The binder covers a surface of strands, a short loop and a helix, where hydrophobic side chains lie among arginines and lysines. This surface belongs to a bacterial protein containing a transcriptional coactivator p15 (PC4) C-terminal domain, and the binder is a helical minibinder of 94 residues.

Target sequence: MEPIMEKQKEKPVHEIRLGRIKAVIWGNETDNGGFRHNVQIRRIYKDGDEWKQSDSFGRDDLPLVAKVADMAHTWIHERLQDKV

Starting binder: QPPKLDKDSTVSELKKIMRSDMDQFEELREIARKKGKEKLASRLSLALYYLKQALEFIEENESDDDDDPELKEILYDTIKFAREEISEEDLKLQ

This is the structural model for those sequences.
């Protein structure tokens, strides 16, 4: 019996960065031994000396949001093809 | 040939690469339009938009620290992905 590793999302499996917009891809093993990805899209900004993230976007961010979402989908799709 | 993209580059060096790429892409877009390659011209416009948005953000947030890892990653990744919109064969159109 292989041990079931409940490795938490301590690190993303991939990140896509386009300007101040970032897509963070997380991965988790499912109960069946399969694999599931979840994606967070964030806007990066600087507050004083600290880099922070927001889940809201201005008008000019939206083309970059659309692009990173498409790139994230492609990255996940290519990995699922390799696993199957 | 576009300048080599290096993860160890400084913010200043990456900004120079980004500006160089923007100049090349603008020229290539003009050539593409003259040759009726409208899909290529559209991809170049998107690549230029990504580069412009990133450069404006960097210039608003740069500091004396030429090795700010957040700014370096933004520059590096934006250049990399903008270049991926344009193939090696498209670059030879010039």
């Amino acid at each position: 019996m292989e041990p079931i590793m409940e490795k938490q999302k301590e690190k993303p499996v991939h990140e896509i960065r386009l300007g101040r917009i970032k897509a963070v891809i997380w991965g988790n093993e499912t109960d069946n031994g399969g694999f599931r990805h979840n994606v967070q899209i964030r806007r990066i900004y600087k507050d004083g000396d600290e880099w922070k993230q927001s889940d809201s976007f201005g008008r000019d961010d939206l083309p970059l949001v659309a692009k990173v979402a498409d790139m994230a989908h492609t990255w996940i799709h290519e990995r699922l093809q390799d696993k199957v | 040939q576009p300048p080599k993209l290096d993860k160890d580059s400084t913010v200043s060096e990456l900004k120079k690469i980004m500006r160089s790429d923007m100049d090349q892409f603008e020229e290539l877009r003009e050539i593409a339009r003259k040759k009726g390659k409208e899909k290529l011209a559209s991809r170049l416009s998107l690549a230029l938009y990504y580069l412009k948005q990133a450069l404006e953000f960097i210039e608003e947030n740069e500091s004396d620290d030429d090795d700010d890892p957040e700014l370096k990653e933004i520059l590096y990744d934006t250049i990399k992905f903008a270049r991926e919109e344009i193939s090696e064969e498209d670059l030879k159109l010039q």

Nothing here is measured in an experiment: structures and outcomes alike are computational predictions.

The binder's second and third helices face the target's E15–R20 stretch, its strand residues I44 and W51, and its helical residues from D60 to M71. Each design edits the incumbent, the best binder so far. Residues belong to the binder unless attributed to the target.

## Design 1

What does K35→R do in the first helix?

Result: It scores about level with the starting binder, which remains the incumbent. The edit keeps the positive charge, and neither side chain makes steady contact with the target.

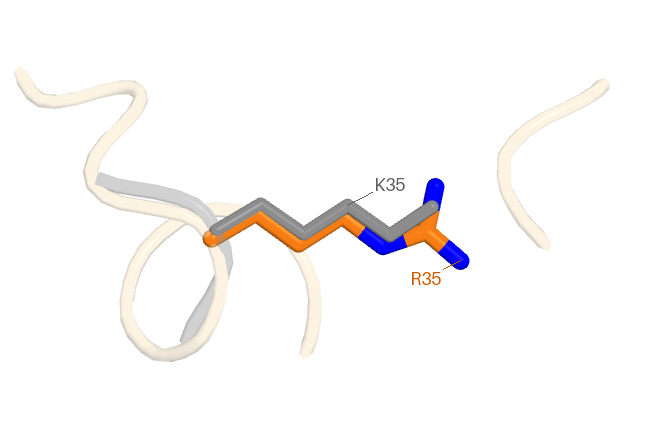
K35→R is shown with the old side chain gray and the new one orange; target residues, blue in close-ups, are too distant to appear here. Only one of the repeated predictions is pictured each time, with dashes for its possible hydrogen bonds; some don't hold up in repeat predictions, and the text doesn't count them.

## Design 2

How does Y49→R fare in the second helix?

Result: It scores far below the incumbent and is dropped. Y49 rests against target P63 and L64 and hydrogen-bonds to the backbone of target D60. The edited binder cannot be placed reliably, so its contacts are unknown. A flexible, charged chain plausibly suits this nonpolar patch less than a ring does.

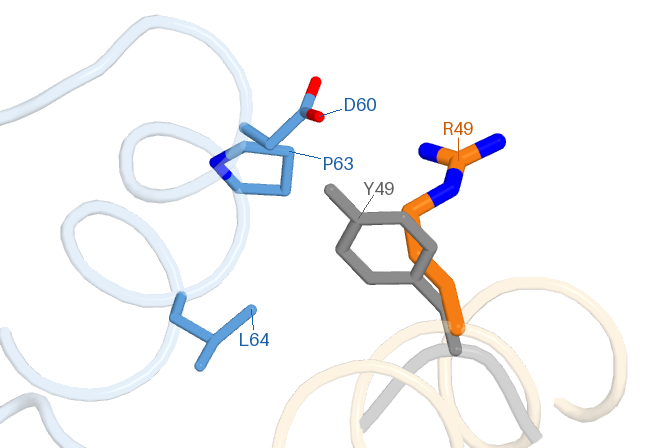
Y49→R is shown with target D60, P63 and L64.

## Design 3

What about Y49→W at the same position?

Result: This design is inferior by the score, so tyrosine stays. Tryptophan still touches target P63 and L64 but lacks the hydrogen bond to target D60, and binder Q53 loses contact with target L64. Both the hydroxyl and the size of tyrosine may matter.

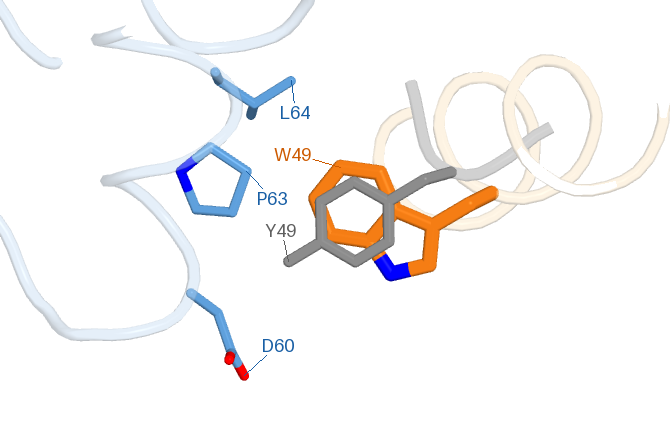
Y49→W appears beside target D60, P63 and L64.

## Design 4

Farther along the second helix, what follows from F57→I?

Result: The design scores far below the incumbent and is set aside. F57 lies against target R20, I44 and W51, whereas no dependable arrangement emerges with isoleucine. A branched side chain may be unable to cover this surface as a flat ring does.

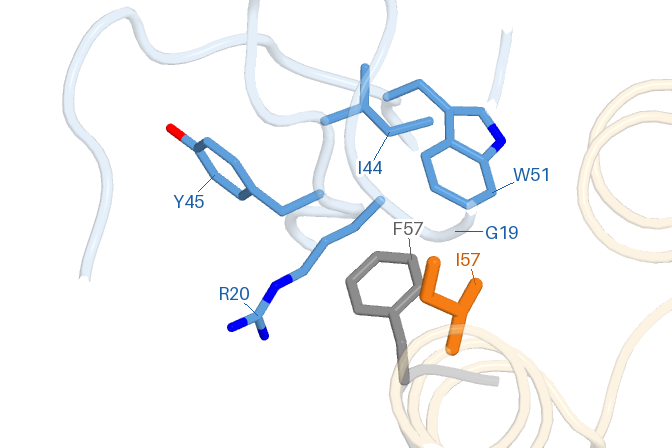
F57→I is drawn with target G19, R20, I44, Y45 and W51.

## Design 5

How does T78→M in the third helix compare?

Result: It is far inferior by the score, and threonine is retained. T78 touches target L18 and hydrogen-bonds to the backbone of target G19. The new complex is too uncertain to interpret, but methionine has no hydroxyl and may be too long for such a close approach.

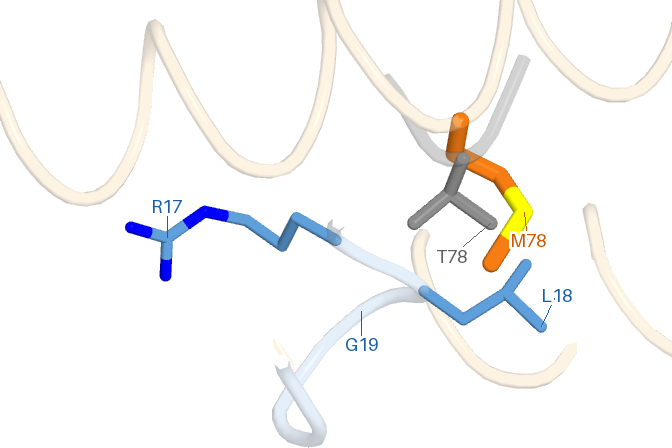
T78→M is shown near target R17, L18 and G19.

## Design 6

What is the effect of E70→G, early in the third helix?

Result: It scores below the incumbent and is not kept. E70 forms a salt bridge with target R17 and leans on target I44 and W51; glycine makes no lasting contact. Those losses probably account for the drop, and glycine may also loosen the helix.

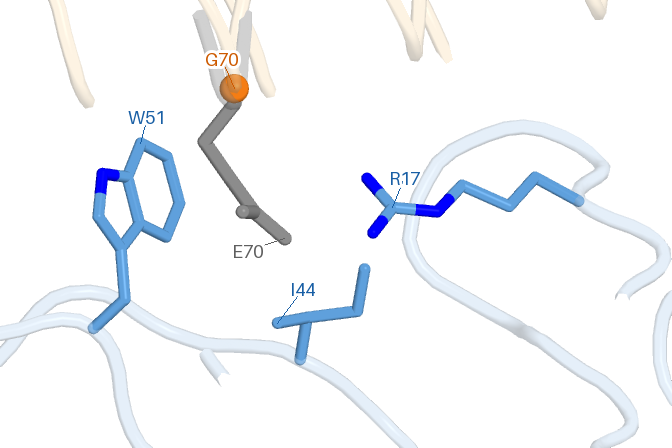
E70→G appears with target R17, I44 and W51.

## Design 7

Where does A47→N, in the second helix, leave the design?

Result: It scores above the starting binder and becomes the incumbent. Neither alanine nor asparagine steadily touches the target, so their contacts do not explain the gain.

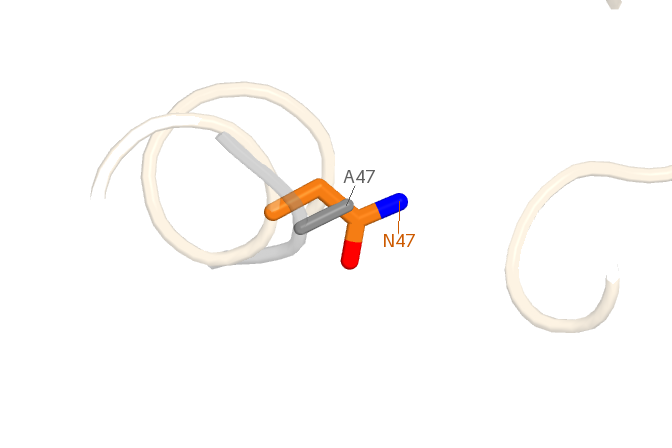
A47→N is shown with no target residue close enough to draw.

## Design 8

What happens with F57→I/F81→M/E85→R, spanning the second and third helices?

Result: The combination scores far below the incumbent and is discarded. Beforehand, F57 touches target R20, I44, Y45 and W51, F81 touches target L18, K67 and M71, and E85 pairs with target K67. Afterward, the binder's placement is uncertain. R85 might repel that lysine, although design 4 suggests that F57→I alone could suffice for the drop.

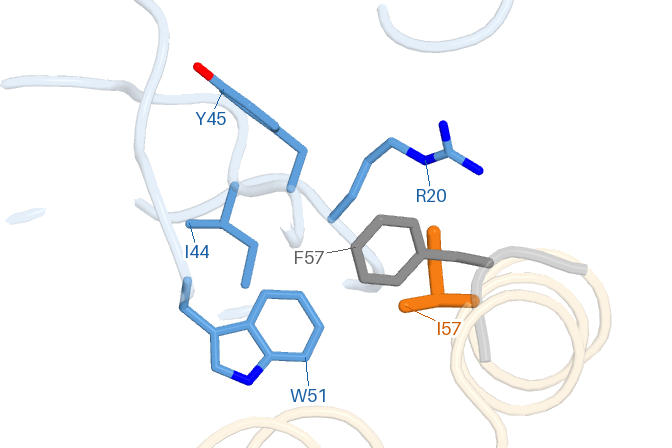
F57→I is drawn beside target R20, I44, Y45 and W51.

## Design 9

How does Y49→H/F57→E/N61→W, all in the second helix, turn out?

Result: By the score it is far inferior, and the incumbent stands. The edits replace the tyrosine bonded to target D60, along with F57 and N61, which both touch target W51. No trustworthy model of the new contacts emerges. Glutamate on a largely nonpolar patch is a plausible cost, but the effects cannot be separated.

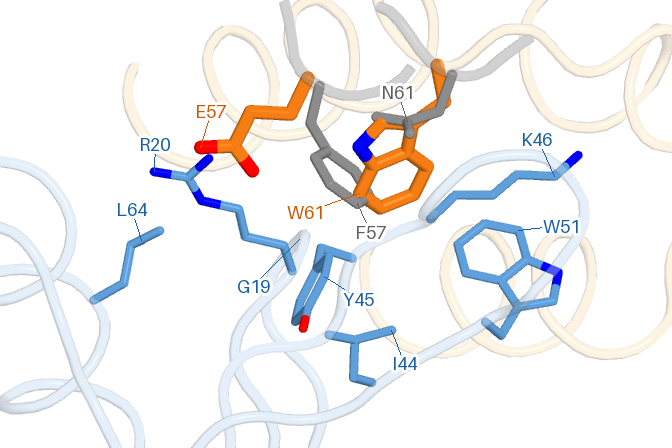
F57→E/N61→W is shown with target G19, R20, I44, Y45, K46, W51 and L64.

## Design 10

What does F81→N do in the third helix?

Result: It is superior by the score and joins A47→N in the incumbent. The ring's contacts with target L18 and K67 disappear, while asparagine still touches target M71 and hydrogen-bonds to the backbone of target R17. Satisfying an exposed strand backbone may be worth more here than hydrophobic bulk.

Elsewhere, Q53 gains a hydrogen bond to target R20 and E85 settles against target K67, while Y49 loses target L64 and D68 loses its hold on target W51.

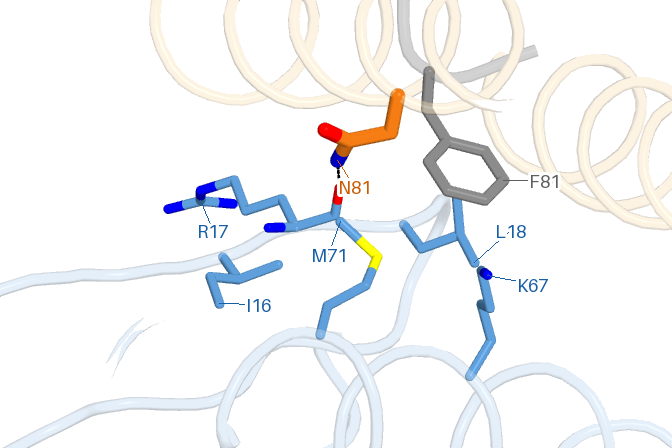
F81→N appears among target I16, R17, L18, K67 and M71.

## Design 11

How does D64→K/D67→N/E85→I, in a loop and the third helix, compare?

Result: It scores above the incumbent, and all three edits are carried forward. Loop positions 64 and 67 have no steady target contact before or after. I85 gives up the salt bridge to target K67 but still lies against it and also reaches target M71. D77 gains a salt bridge to target R17, and T78 gains contact with target L18. Isoleucine plausibly suits methionine and the hydrocarbon stem of lysine, though no single edit can be credited.

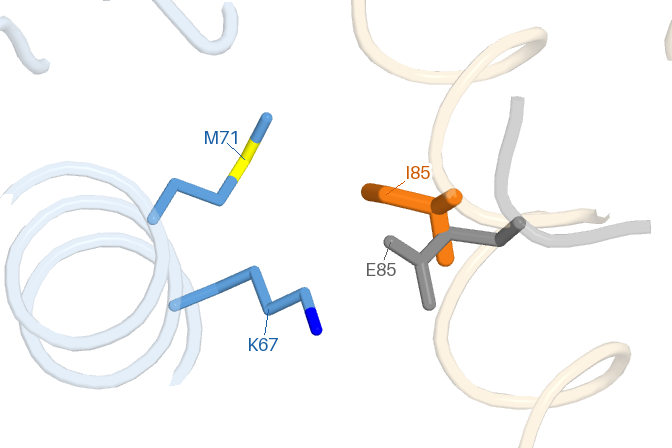
E85→I is shown beside target K67 and M71.

## Design 12

What follows from Y49→F/Q53→A/L71→E, across the second and third helices?

Result: The design scores below the incumbent, and none of its edits is kept. F49 touches target P63 and L64 but cannot hydrogen-bond to target D60. A53 only grazes target R20 and L64, losing glutamine's hydrogen bond. E71 keeps leucine's contact with target W51 and adds a salt bridge to target K46. N61 shifts from target W51 to target K46, and D68 bonds to target W51. The lost contacts may outweigh the new ones.

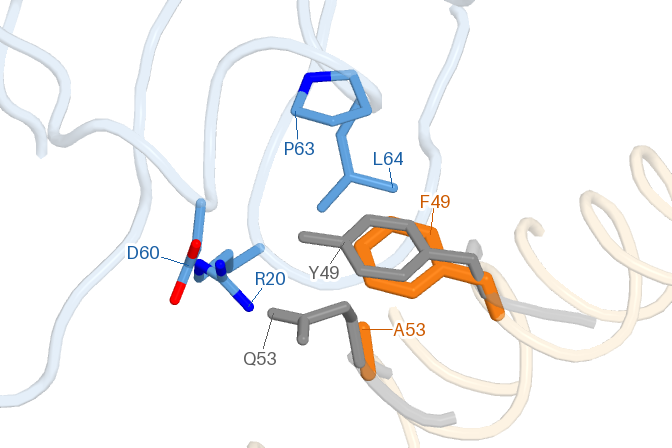
Y49→F/Q53→A is drawn with target R20, D60, P63 and L64.

## Design 13

How does F57→I fare on the present incumbent?

Result: It is far inferior by the score, so phenylalanine stays. Isoleucine touches target R20 and W51, as the ring does, but Q53 loses its bond to target R20 and I85 loses target M71. New salt bridges, from E56 to target R20 and from D68 to target K46, evidently do not compensate. Touching the same residues need not mean fitting them equally well.

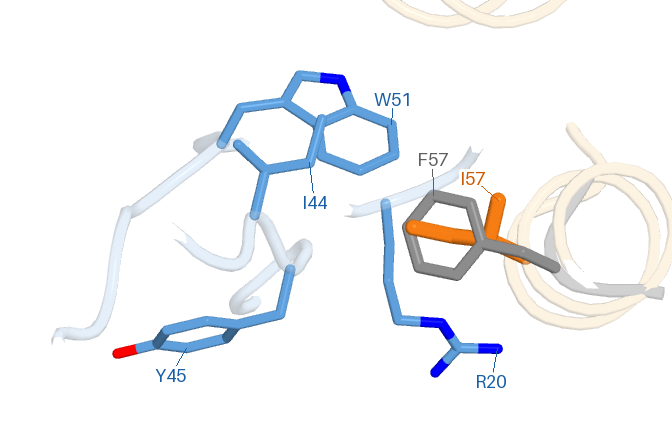
F57→I appears with target R20, I44, Y45 and W51.

## Design 14

What is the effect of I17→V in the binder's first helix?

Result: The two designs score about the same, and the incumbent is unchanged. Valine is a slightly smaller hydrophobic residue, and neither it nor isoleucine steadily engages the target.

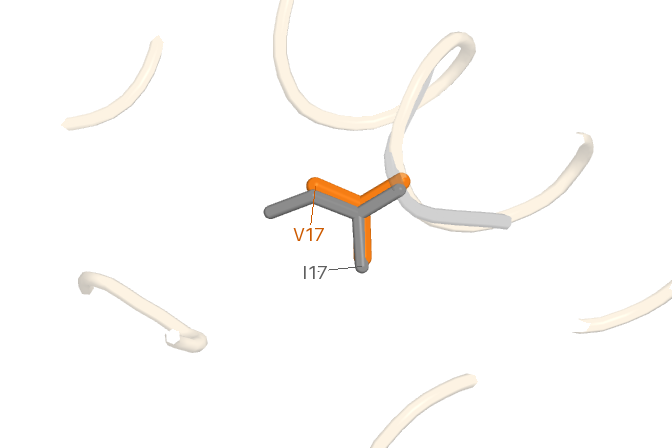
I17→V is shown with no target residue in drawing range.

## Design 15

What happens with F57→T in the second helix?

Result: Threonine scores far below phenylalanine and is dropped. It keeps contact with target R20 but not target W51. Again Q53 loses its bond to target R20 and I85 loses target M71, despite gains such as a salt bridge from E60 to target R20. Together with the isoleucine designs, this suggests a need for a broad aromatic face.

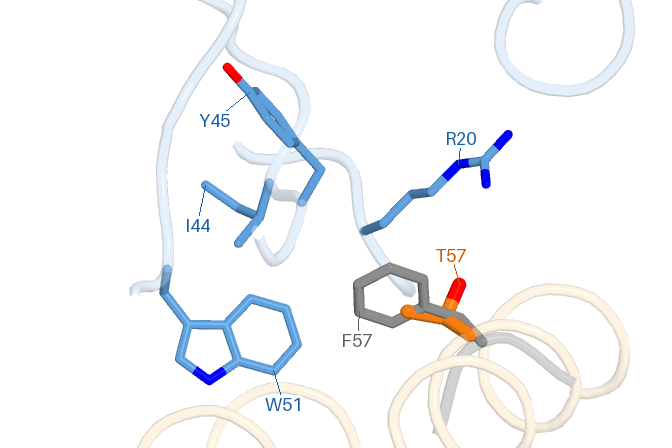
F57→T is drawn near target R20, I44, Y45 and W51.

## Design 16

How does L48→I/Q53→E/I79→M, in the second and third helices, compare?

Result: It is roughly equal by the score, so the incumbent stays. Positions 48 and 79 make no steady target contact in either form. E53 replaces the hydrogen bond to target R20 with a salt bridge but no longer touches target L64, and D77 loses its salt bridge to target R17. These changes may cancel.

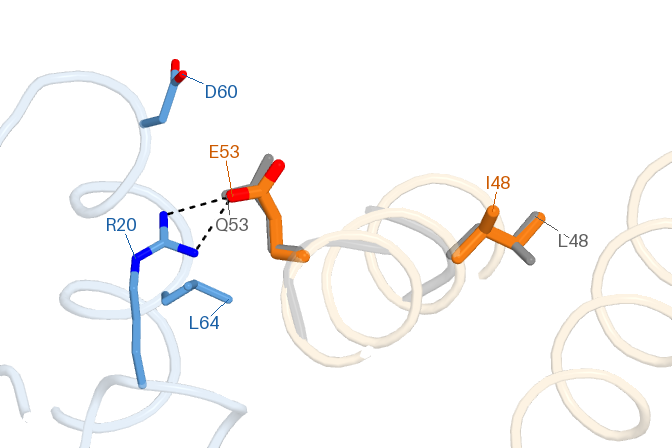
L48→I/Q53→E is shown with target R20, D60 and L64.

## What the predictions favor

The best binder overall is design 11, carrying A47→N/D64→K/D67→N/F81→N/E85→I. It scores far above the starting binder, and its interface is predicted with confidence.

Final binder: QPPKLDKDSTVSELKKIMRSDMDQFEELREIARKKGKEKLASRLSLNLYYLKQALEFIEENESKDDNDPELKEILYDTIKNAREIISEEDLKLQ

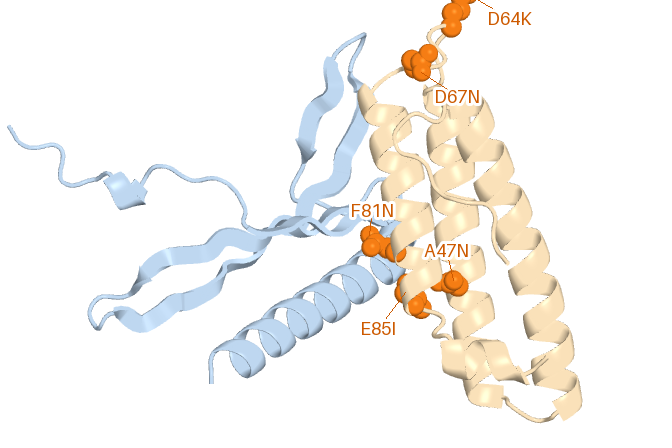
The final complex shows the target in pale blue and the binder in pale orange, with side chains that differ from the start as orange spheres.

On the second helix, the predictions favor phenylalanine at 57, against target R20 and W51, and tyrosine at 49, reaching the backbone of target D60. Position 53 appears to accept glutamine or glutamate as a partner for target R20. Y50, never edited, covers target L18, L64 and K67.

On the third helix, they favor short polar side chains that bond to the target's backbone: T78 to target G19 and N81 to target R17. Acidic E70, E73 and D77 pair with the charge of that arginine. Hydrophobic I85 meets target K67 and M71, though its contribution cannot be separated from the loop edits. N47 helps for no evident reason.

The changes to avoid are those that weaken predicted binding: removing the ring at 57, replacing tyrosine at 49, putting a long nonpolar chain at 78, or stripping the side chain from 70. In these designs, extra salt bridges elsewhere do not make up for losing F57.